# Editing a minibinder against RimP

The target is the ribosome maturation factor RimP from Synechococcales: MAHPPLEPIEALASATAQSLGFLMESVVLHSHRAPQALIVAVRKGDGSDVNLDDCASFSQAFGEALETGELLTGAYVLEITSPGLGDVLQQDRDFRSFRGFPVCVRQRDAKGGEIQREGTLLGRDADAVELNLRGRIQRIPRSDVLEVRLTSPSA

The starting design is a 68-residue minibinder: MKITVTYRGKEYELDDDDENVEVEYQEDEDGNWLTRVSGFLPGVIITFTQYSRDDGIYSYVSIRELKR

Computed backbone of the complex, before any changes:
Amino acid sequence: MAHPPLEPIEALASATAQSLGFLMESVVLHSHRAPQALIVAVRKGDGSDVNLDDCASFSQAFGEALETGELLTGAYVLEITSPGLGDVLQQDRDFRSFRGFPVCVRQRDAKGGEIQREGTLLGRDADAVELNLRGRIQRIPRSDVLEVRLTSPSA
Amino acid sequence: MKITVTYRGKEYELDDDDENVEVEYQEDEDGNWLTRVSGFLPGVIITFTQYSRDDGIYSYVSIRELKR
């Protein structure tokens, strides 16, 4: 199955943001998720943070534009955020900012399936995400990492 | 704690005592903290996060919707 090209989606997000007085900060498509997830971070035109109502307005306008352009097919999650940390860690800053916090890493296993590992985040370098799991260091190659997210502290 | 939000013309009141509201609090050894409140509405999850770092306090909001 062909994945939709990200460039048209980015262009549409940028155009939608501009029409509403926002600035598009980033667009991420997680096409490997079931359902796939499209995450757009926006900021107000003056550089200040958006609130929830701003996100709702953008979500409605962008969602309508996506449907009109038929840029995604099938079920998907549309997430609109302010810039910064959500519960999913993506940027190098996120991995520095939450060093020492509990995270869950969703990764490919050797058999082509998915597994999850929970531990304390030690960081991410060019090659791997590193966790402390009950005193053991786990290095998960970045190529195997599907998602890293904050979790509640384990009991 | 109660959070009142307007979403698509409807007002919602999210209370941390509600079964459809999840509150997370985390703190590291240096005193940096994170508080996240999530409301689970029909077909949508809203999230408010506030967290500290060495240079200040930051906010994050998100809306997640399942599209068909």
């Amino acid at each position: 199955m062909a994945h939709p090209p990200l460039e048209p989606i980015e262009a549409l997000a940028s155009a939608t943001a501009q029409s509403l007085g926002f600035l598009m900060e980033s667009v991420v498509l997680h096409s490997h998720r079931a359902p796939q997830a499209l995450i757009v971070a926006v900021r107000k035109g003056d550089g200040s943070d958006v609130n929830l109502d701003d996100c709702a307005s953008f979500s409605q306008a962008f969602g309508e534009a996506l449907e009109t352009g038929e840029l995604l097919t099938g079920a998907y999650v549309l997430e609109i955020t302010s810039p910064g940390l959500g519960d999913v860690l993506q940027q190098d800053r996120d991995f520095r900012s939450f060093r020492g916090f509990p995270v869950c890493v969703r990764q490919r296993d050797a058999k082509g399936g998915e597994i999850q590992r929970e531990g304390t985040l030690l960081g991410r370098d060019a090659d791997a995400v590193e966790l402390n799991l009950r005193g053991r260091i786990q290095r998960i190659p970045r190529s195997d990492v599907l998602e890293v997210r904050l979790t509640s502290p384990s009991a | 704690m109660k959070i009142t939000v307007t979403y698509r013309g409807k007002e919602y009141e999210l209370d941390d005592d509600d079964e459809n509201v999840e509150v997370e609090y985390q703190e590291d050894e240096d005193g940096n903290w994170l508080t996240r409140v999530s409301g689970f509405l029909p077909g949508v999850i809203i999230t408010f996060t506030q967290y500290s770092r060495d240079d200040g306090i930051y906010s994050y909001v998100s809306i997640r919707e399942l599209k068909r």

The binder's last strand pairs with the target's backbone from Y76 to S82. On one side lies a target helix bearing L52, A56 and S59; on the other are the target's L85–D87 loop and a patch around F98 and F101.

Every structure and outcome here is a model's prediction, plausible but untested. Each candidate edits the parent, the best design so far, and is compared with it. Edits always name binder residues.

## E65N

Binder E65 hydrogen-bonds to target S59 and pairs its backbone with target L78. Does E65N sacrifice predicted binding strength?

Result: Yes, and the parent stays. The model cannot place this candidate reliably. Perhaps the shorter asparagine falls short of S59.

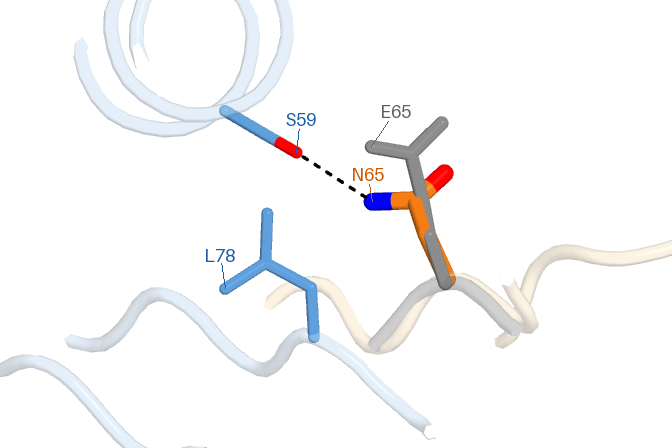
E65N beside target S59 and L78, with the old side chain gray, the new one orange and target residues blue. In every panel, a dashed line is a polar contact in that particular model; the text goes by what most predictions agree on, which may be fewer bonds.

## N32W/F48Y

Binder N32 grazes target F101, and binder F48 grazes target L52. What does N32W/F48Y do to predicted affinity?

Result: Leaves it about the same, so neither edit is kept. W32 rests on target R93 and S97, while Y48 finds no lasting partner. Binder salt bridges shift, one forming with target R93 and one to target E79 breaking, so the changes may cancel.

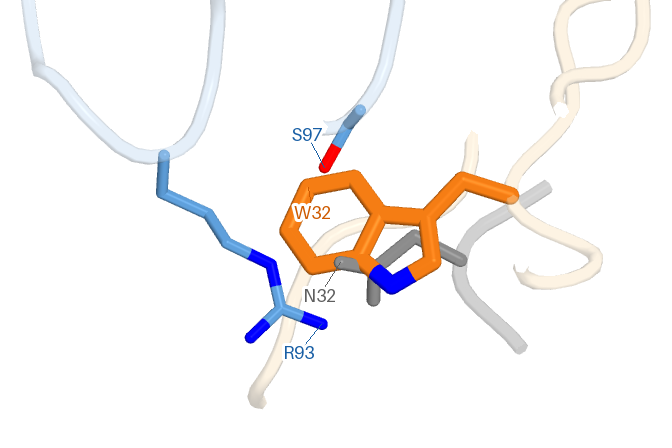
N32W with target R93 and S97.

## L34V/I46T

Binder L34 sits against target F98, and binder I46 against target L52. What's the modelled binding outcome of L34V/I46T?

Result: A reduction, with no dependable pose, and the parent stands. Both edits shrink hydrophobic side chains that faced hydrophobic partners, so either could be responsible.

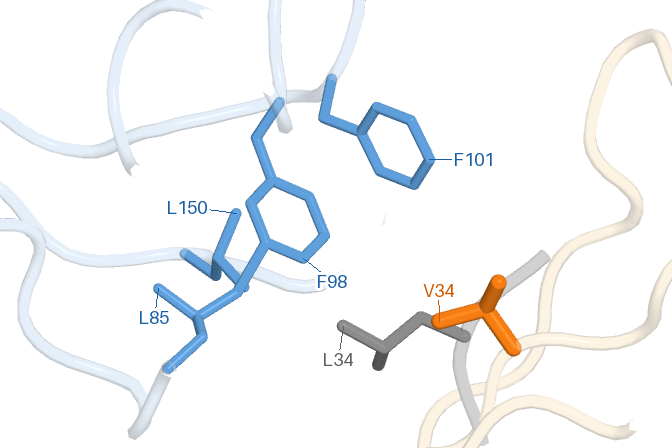
L34V laid onto the parent's pose, with target L85, F98, F101 and L150.

## D28N

Binder D28 lies against target F101. Is D28N predicted to harm binding?

Result: No, it is likely beneficial, and this becomes the parent. N28 keeps F101, leans on target R99 and hydrogen-bonds to its backbone. The likely reason is that an amide can donate a hydrogen bond, which a charged aspartate cannot.

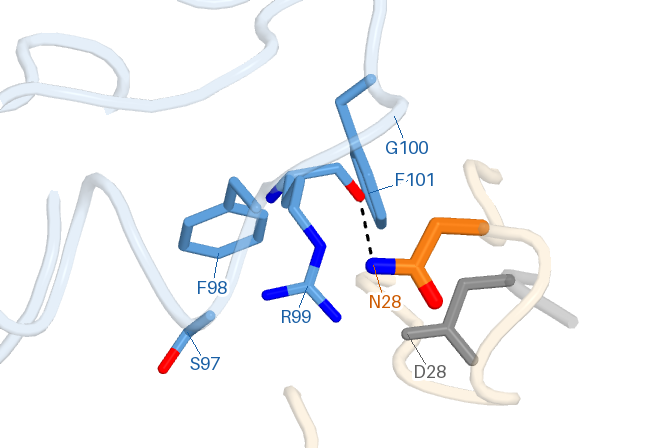
D28N beside target S97 through F101.

## D30Y/L66I

Binder D30 forms a salt bridge with target R99, while binder L66 brushes target P35 and A75–V77. How does D30Y/L66I affect predicted recognition?

Result: Recognition looks essentially the same, and the parent stays. Y30 packs against R99, perhaps making up for the lost bridge, and I66 remains peripheral.

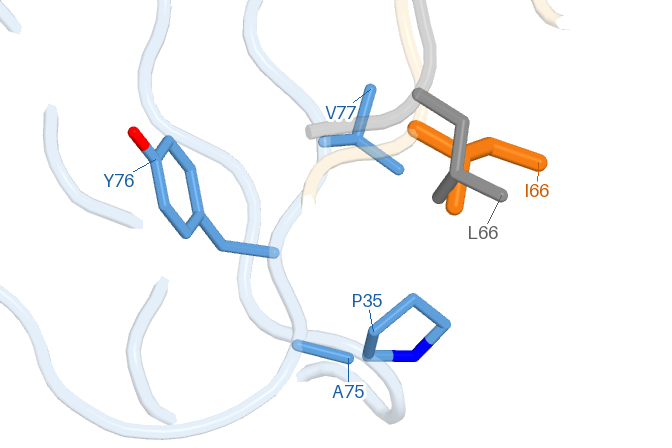
L66I near target P35, A75, Y76 and V77.

## E24Y

Binder E24 has no consistent target partner. Does E24Y tend to improve or spoil modelled binding?

Result: It seems to do neither, and is set aside. Y24 lies against target S152 and P153, and binder R36 gains a hydrogen bond to S152, but these contacts apparently add little.

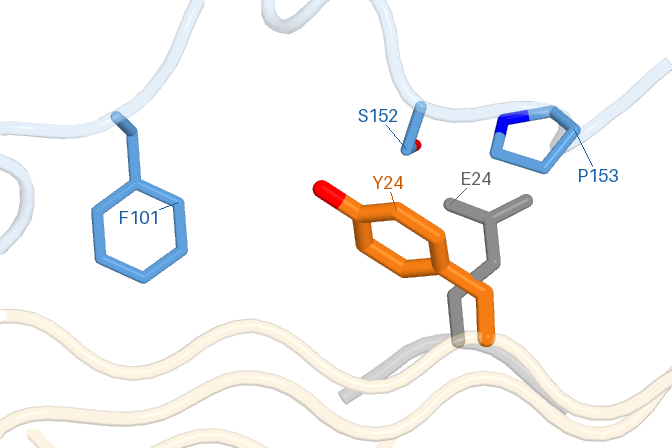
E24Y with target F101, S152 and P153.

## N28T/S62T

Binder N28 bonds to the target's R99 backbone and touches R99 and F101. Binder S62 rests on target E79 and T81. Does N28T/S62T sacrifice computed binding strength?

Result: Yes, so the parent remains. T62 adds a hydrogen bond to target T81, but T28, now against target S97 and F101, loses the backbone bond. That loss is a plausible cause, given the gain from D28N.

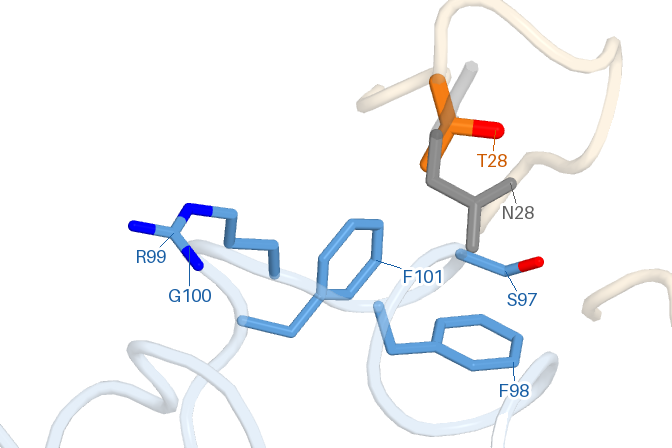
N28T beside target S97 through F101.

## E24Y/L66Q

Binder E24 still lacks a partner, and binder L66 only skims target P35 and A75–V77. What does E24Y/L66Q do to expected affinity?

Result: Raises it, and both edits carry forward. Y24 again meets target S152 and P153, and binder R68 gains a salt bridge with target E67. Since E24Y alone was neutral, Q66 appears to contribute, though its faint contacts don't explain how.

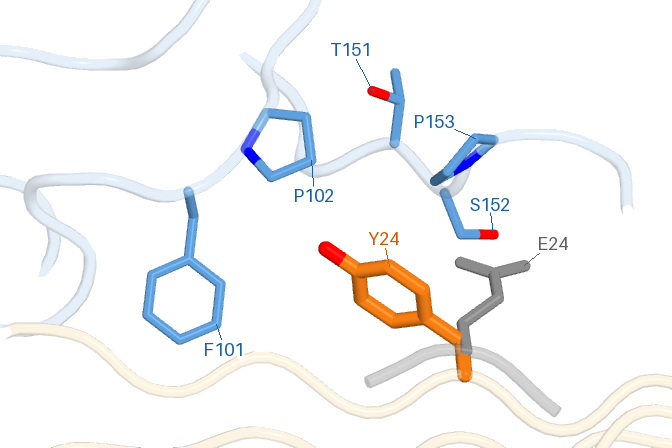
E24Y with target F101, P102 and T151–P153.

## Q26L/Q66L

Binder Q26 lies on target F101 and P102, and binder Q66 sits at the fringe near target Y76. What's the predicted binding outcome of Q26L/Q66L?

Result: No meaningful shift, so the parent stays. L26 holds F101 but gives up P102, and L66 makes only glancing contact. Restoring this leucine at no evident cost cautions against crediting Q66 too firmly.

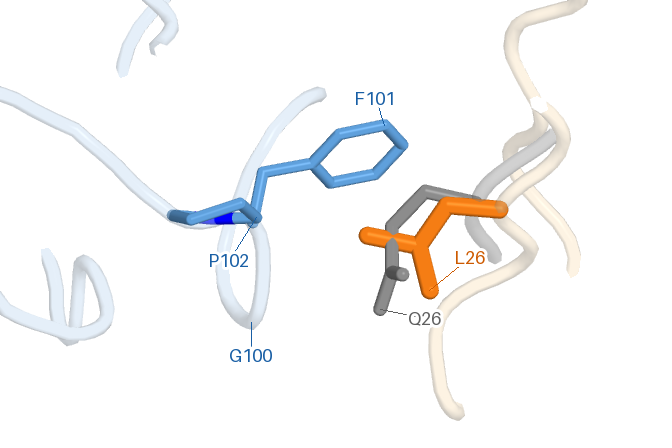
Q26L with target G100, F101 and P102.

## D30W/I46Y

In this parent, binder D30 just reaches target R96, and binder I46 rests on target L52. Is D30W/I46Y expected to harm binding?

Result: Yes, severely, and both edits are dropped. W30 meets target R99 and Y46 still touches L52, but binder Y51 loses its hold on target L85. An aromatic at 30 was tolerated earlier, so bulk at 46 is the likelier culprit.

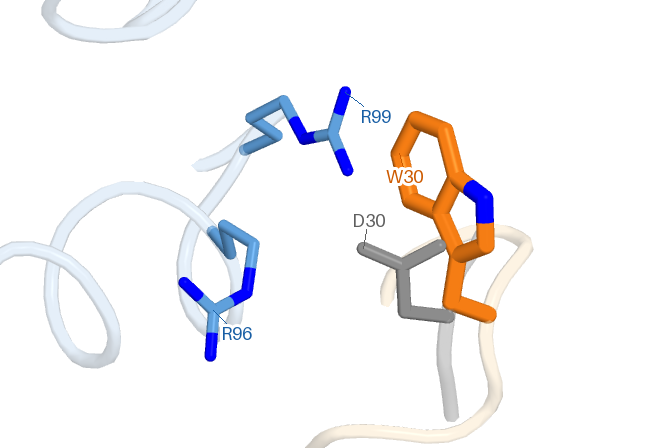
D30W near target R96 and R99.

## T49I/Y60H

Binder T49 makes no lasting target contact, while binder Y60 covers target T81, L85 and G86. How does T49I/Y60H affect modelled recognition?

Result: Recognition improves, giving a new parent. I49 settles against target G86 and D87, and H60 hydrogen-bonds to T81 while staying on G86. Extra packing and a smaller polar ring may both suit this loop, but their effects cannot be separated.

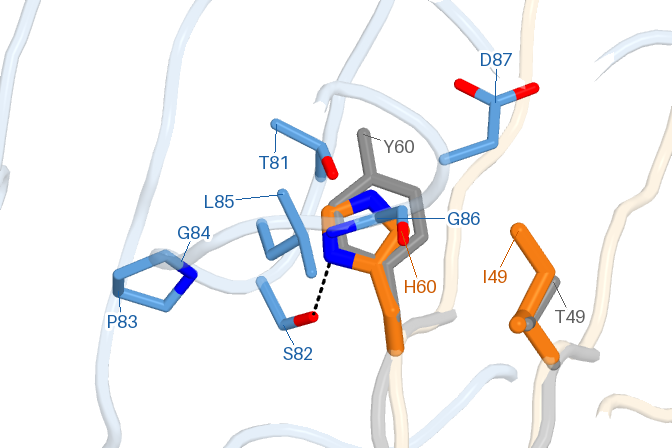
Y60H and T49I along target T81 through D87.

## L34R/V61I

Binder L34 nestles among target F98, F101 and L150. Binder V61 touches target V50–L52 and bonds through its backbone to target T81 and S82. Does L34R/V61I tend to improve or spoil predicted binding?

Result: It tends to spoil it, and the parent stays. R34 keeps its neighbours and adds a salt bridge to target D87, while I61 trades L52 for target C55 and loses the T81 bond. Charge in a hydrophobic patch, or crowding at 61, may outweigh the bridge.

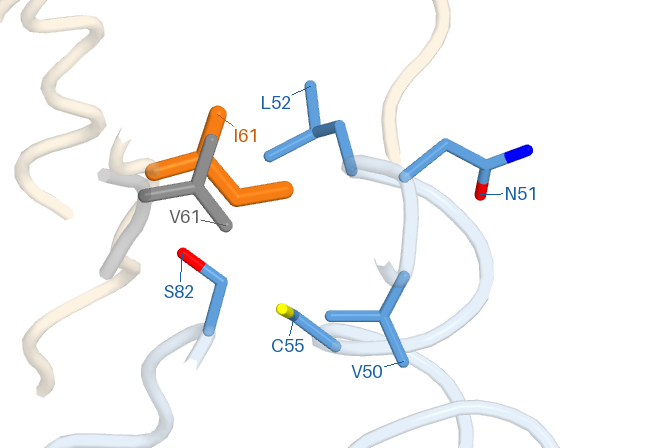
V61I with target V50, N51, L52, C55 and S82.

## R36L/K67W

Binder R36 forms a salt bridge with target D87. Binder K67 lies on target Y76 and pairs with its backbone. Does R36L/K67W sacrifice predicted binding strength?

Result: Yes, heavily, so neither is kept. W67 spreads onto target G63, E64, E67 and L78, but L36 cannot make the bridge. The missing charge, the bulky tryptophan or both could be at fault.

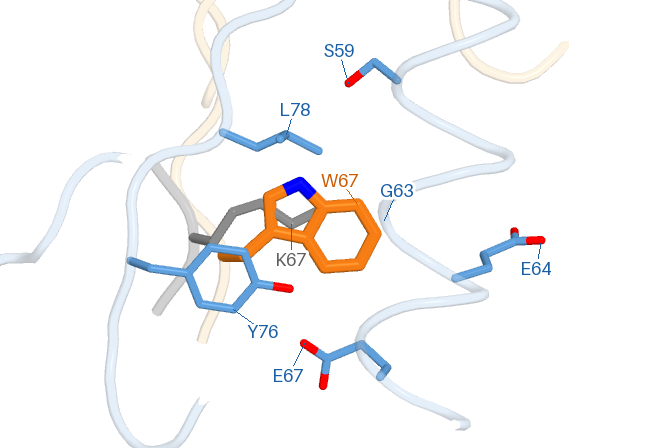
K67W with target S59, G63, E64, E67, Y76 and L78.

## E65K/K67R

Binder E65 hydrogen-bonds to target S59, and binder K67 rests on target Y76. What does E65K/K67R do to computed affinity?

Result: Reduces it sharply, and the parent stands. Both backbones stay paired and R67 bonds to the backbone of target G63, but K65 loses S59. Lysine cannot accept a hydrogen bond as glutamate does, which may explain part of the drop.

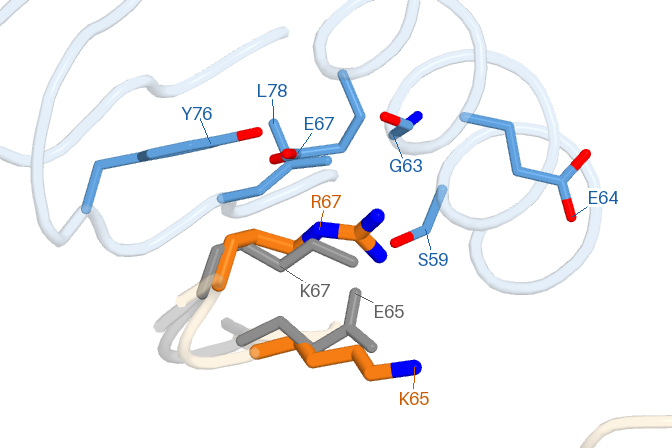
K67R and E65K with target S59, G63, E64, E67, Y76 and L78.

## R36Y/E65A

Binder R36 pairs with target D87, and binder E65 with target S59. What's the expected binding outcome of R36Y/E65A?

Result: A reduction, so the parent stays. Y36 has no steady partner, and A65 keeps only its backbone pairing with target L78. Either lost polar link could account for it.

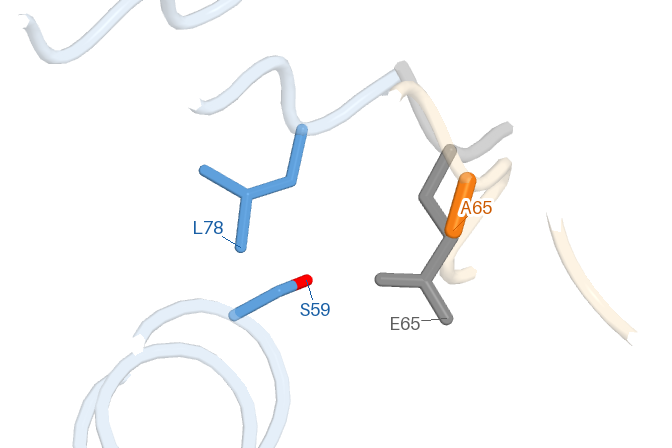
E65A with target S59 and L78.

## F48Y/D55E

Binder F48 only brushes target L52, as binder D55 does target R93. Is F48Y/D55E predicted to harm binding?

Result: No, it is likely beneficial, and both edits carry forward. Y48 still just grazes L52, and E55 has no regular partner, so the contacts leave this gain unexplained.

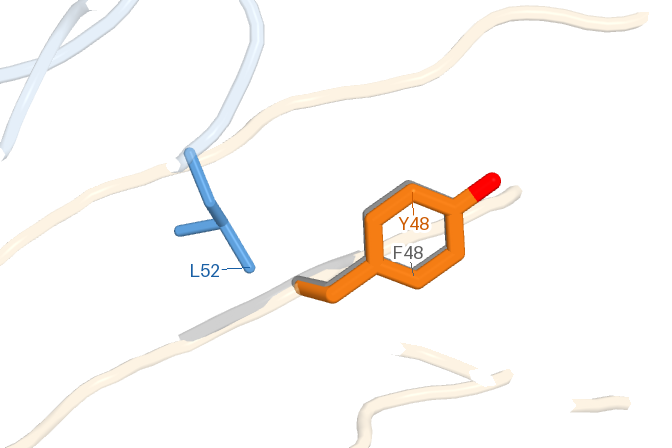
F48Y near target L52.

## I46V/S52D

Binder I46 packs against target L52, and binder S52 skims target F98. How does I46V/S52D affect predicted recognition?

Result: Recognition suffers badly, and the parent stays. V46 hardly reaches L52, D52 remains marginal, and binder E65 loses its bond to target S59. Thinner packing may be the cause, though the new charge could matter too.

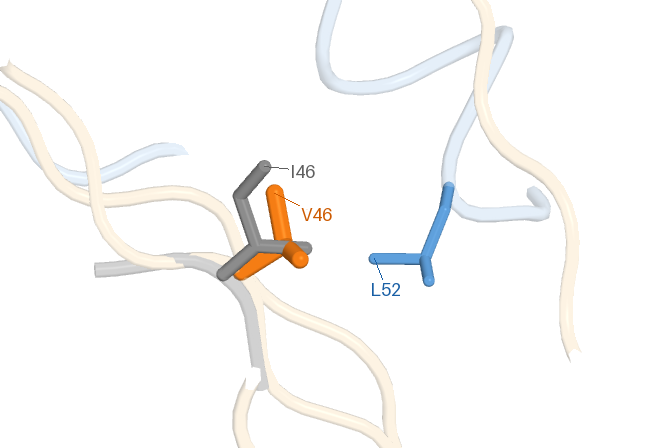
I46V beside target L52.

## The final design

The best design overall carries E24Y/D28N/F48Y/T49I/D55E/Y60H/L66Q. It has a confidently modelled interface and is predicted to bind far better than the start.

Its sequence is: MKITVTYRGKEYELDDDDENVEVYYQENEDGNWLTRVSGFLPGVIITYIQYSRDEGIYSHVSIREQKR

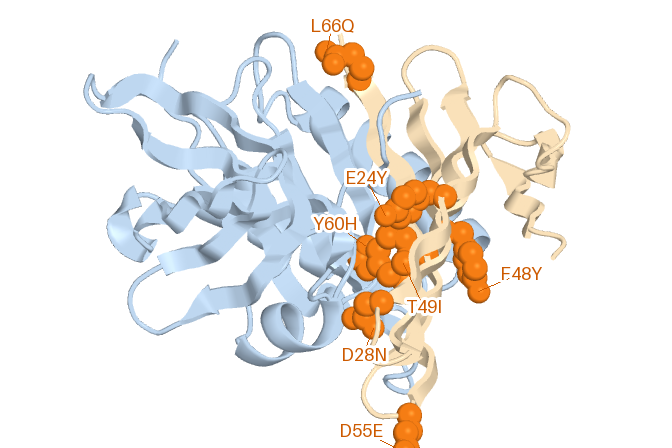
The final complex, with the target pale blue, the binder pale orange and side chains that differ from the start as orange spheres.

## What RimP wants from a binder

The predictions favor a strand that pairs binder V61, I63, E65 and K67 with target S82, I80, L78 and Y76. The clearest side-chain preferences come from single edits: glutamate at binder 65, facing target S59, and asparagine at binder 28, bonding to the target's R99 backbone.

Paired edits give softer guidance. They favor mid-sized hydrophobics on the binder, with I46 against target L52 and L34 against target F98 and F101, plus R36 opposite target D87. Binder I49 and H60 together suit the loop around target G86, while binder positions 26, 30, 32 and 66 look more forgiving.

The modelled results argue against resizing binder I46, shrinking or charging L34, or replacing R36, E65 or K67, although most of those edits were never isolated. Extra contacts alone are a poor guide, since several candidates gain them and fare no better.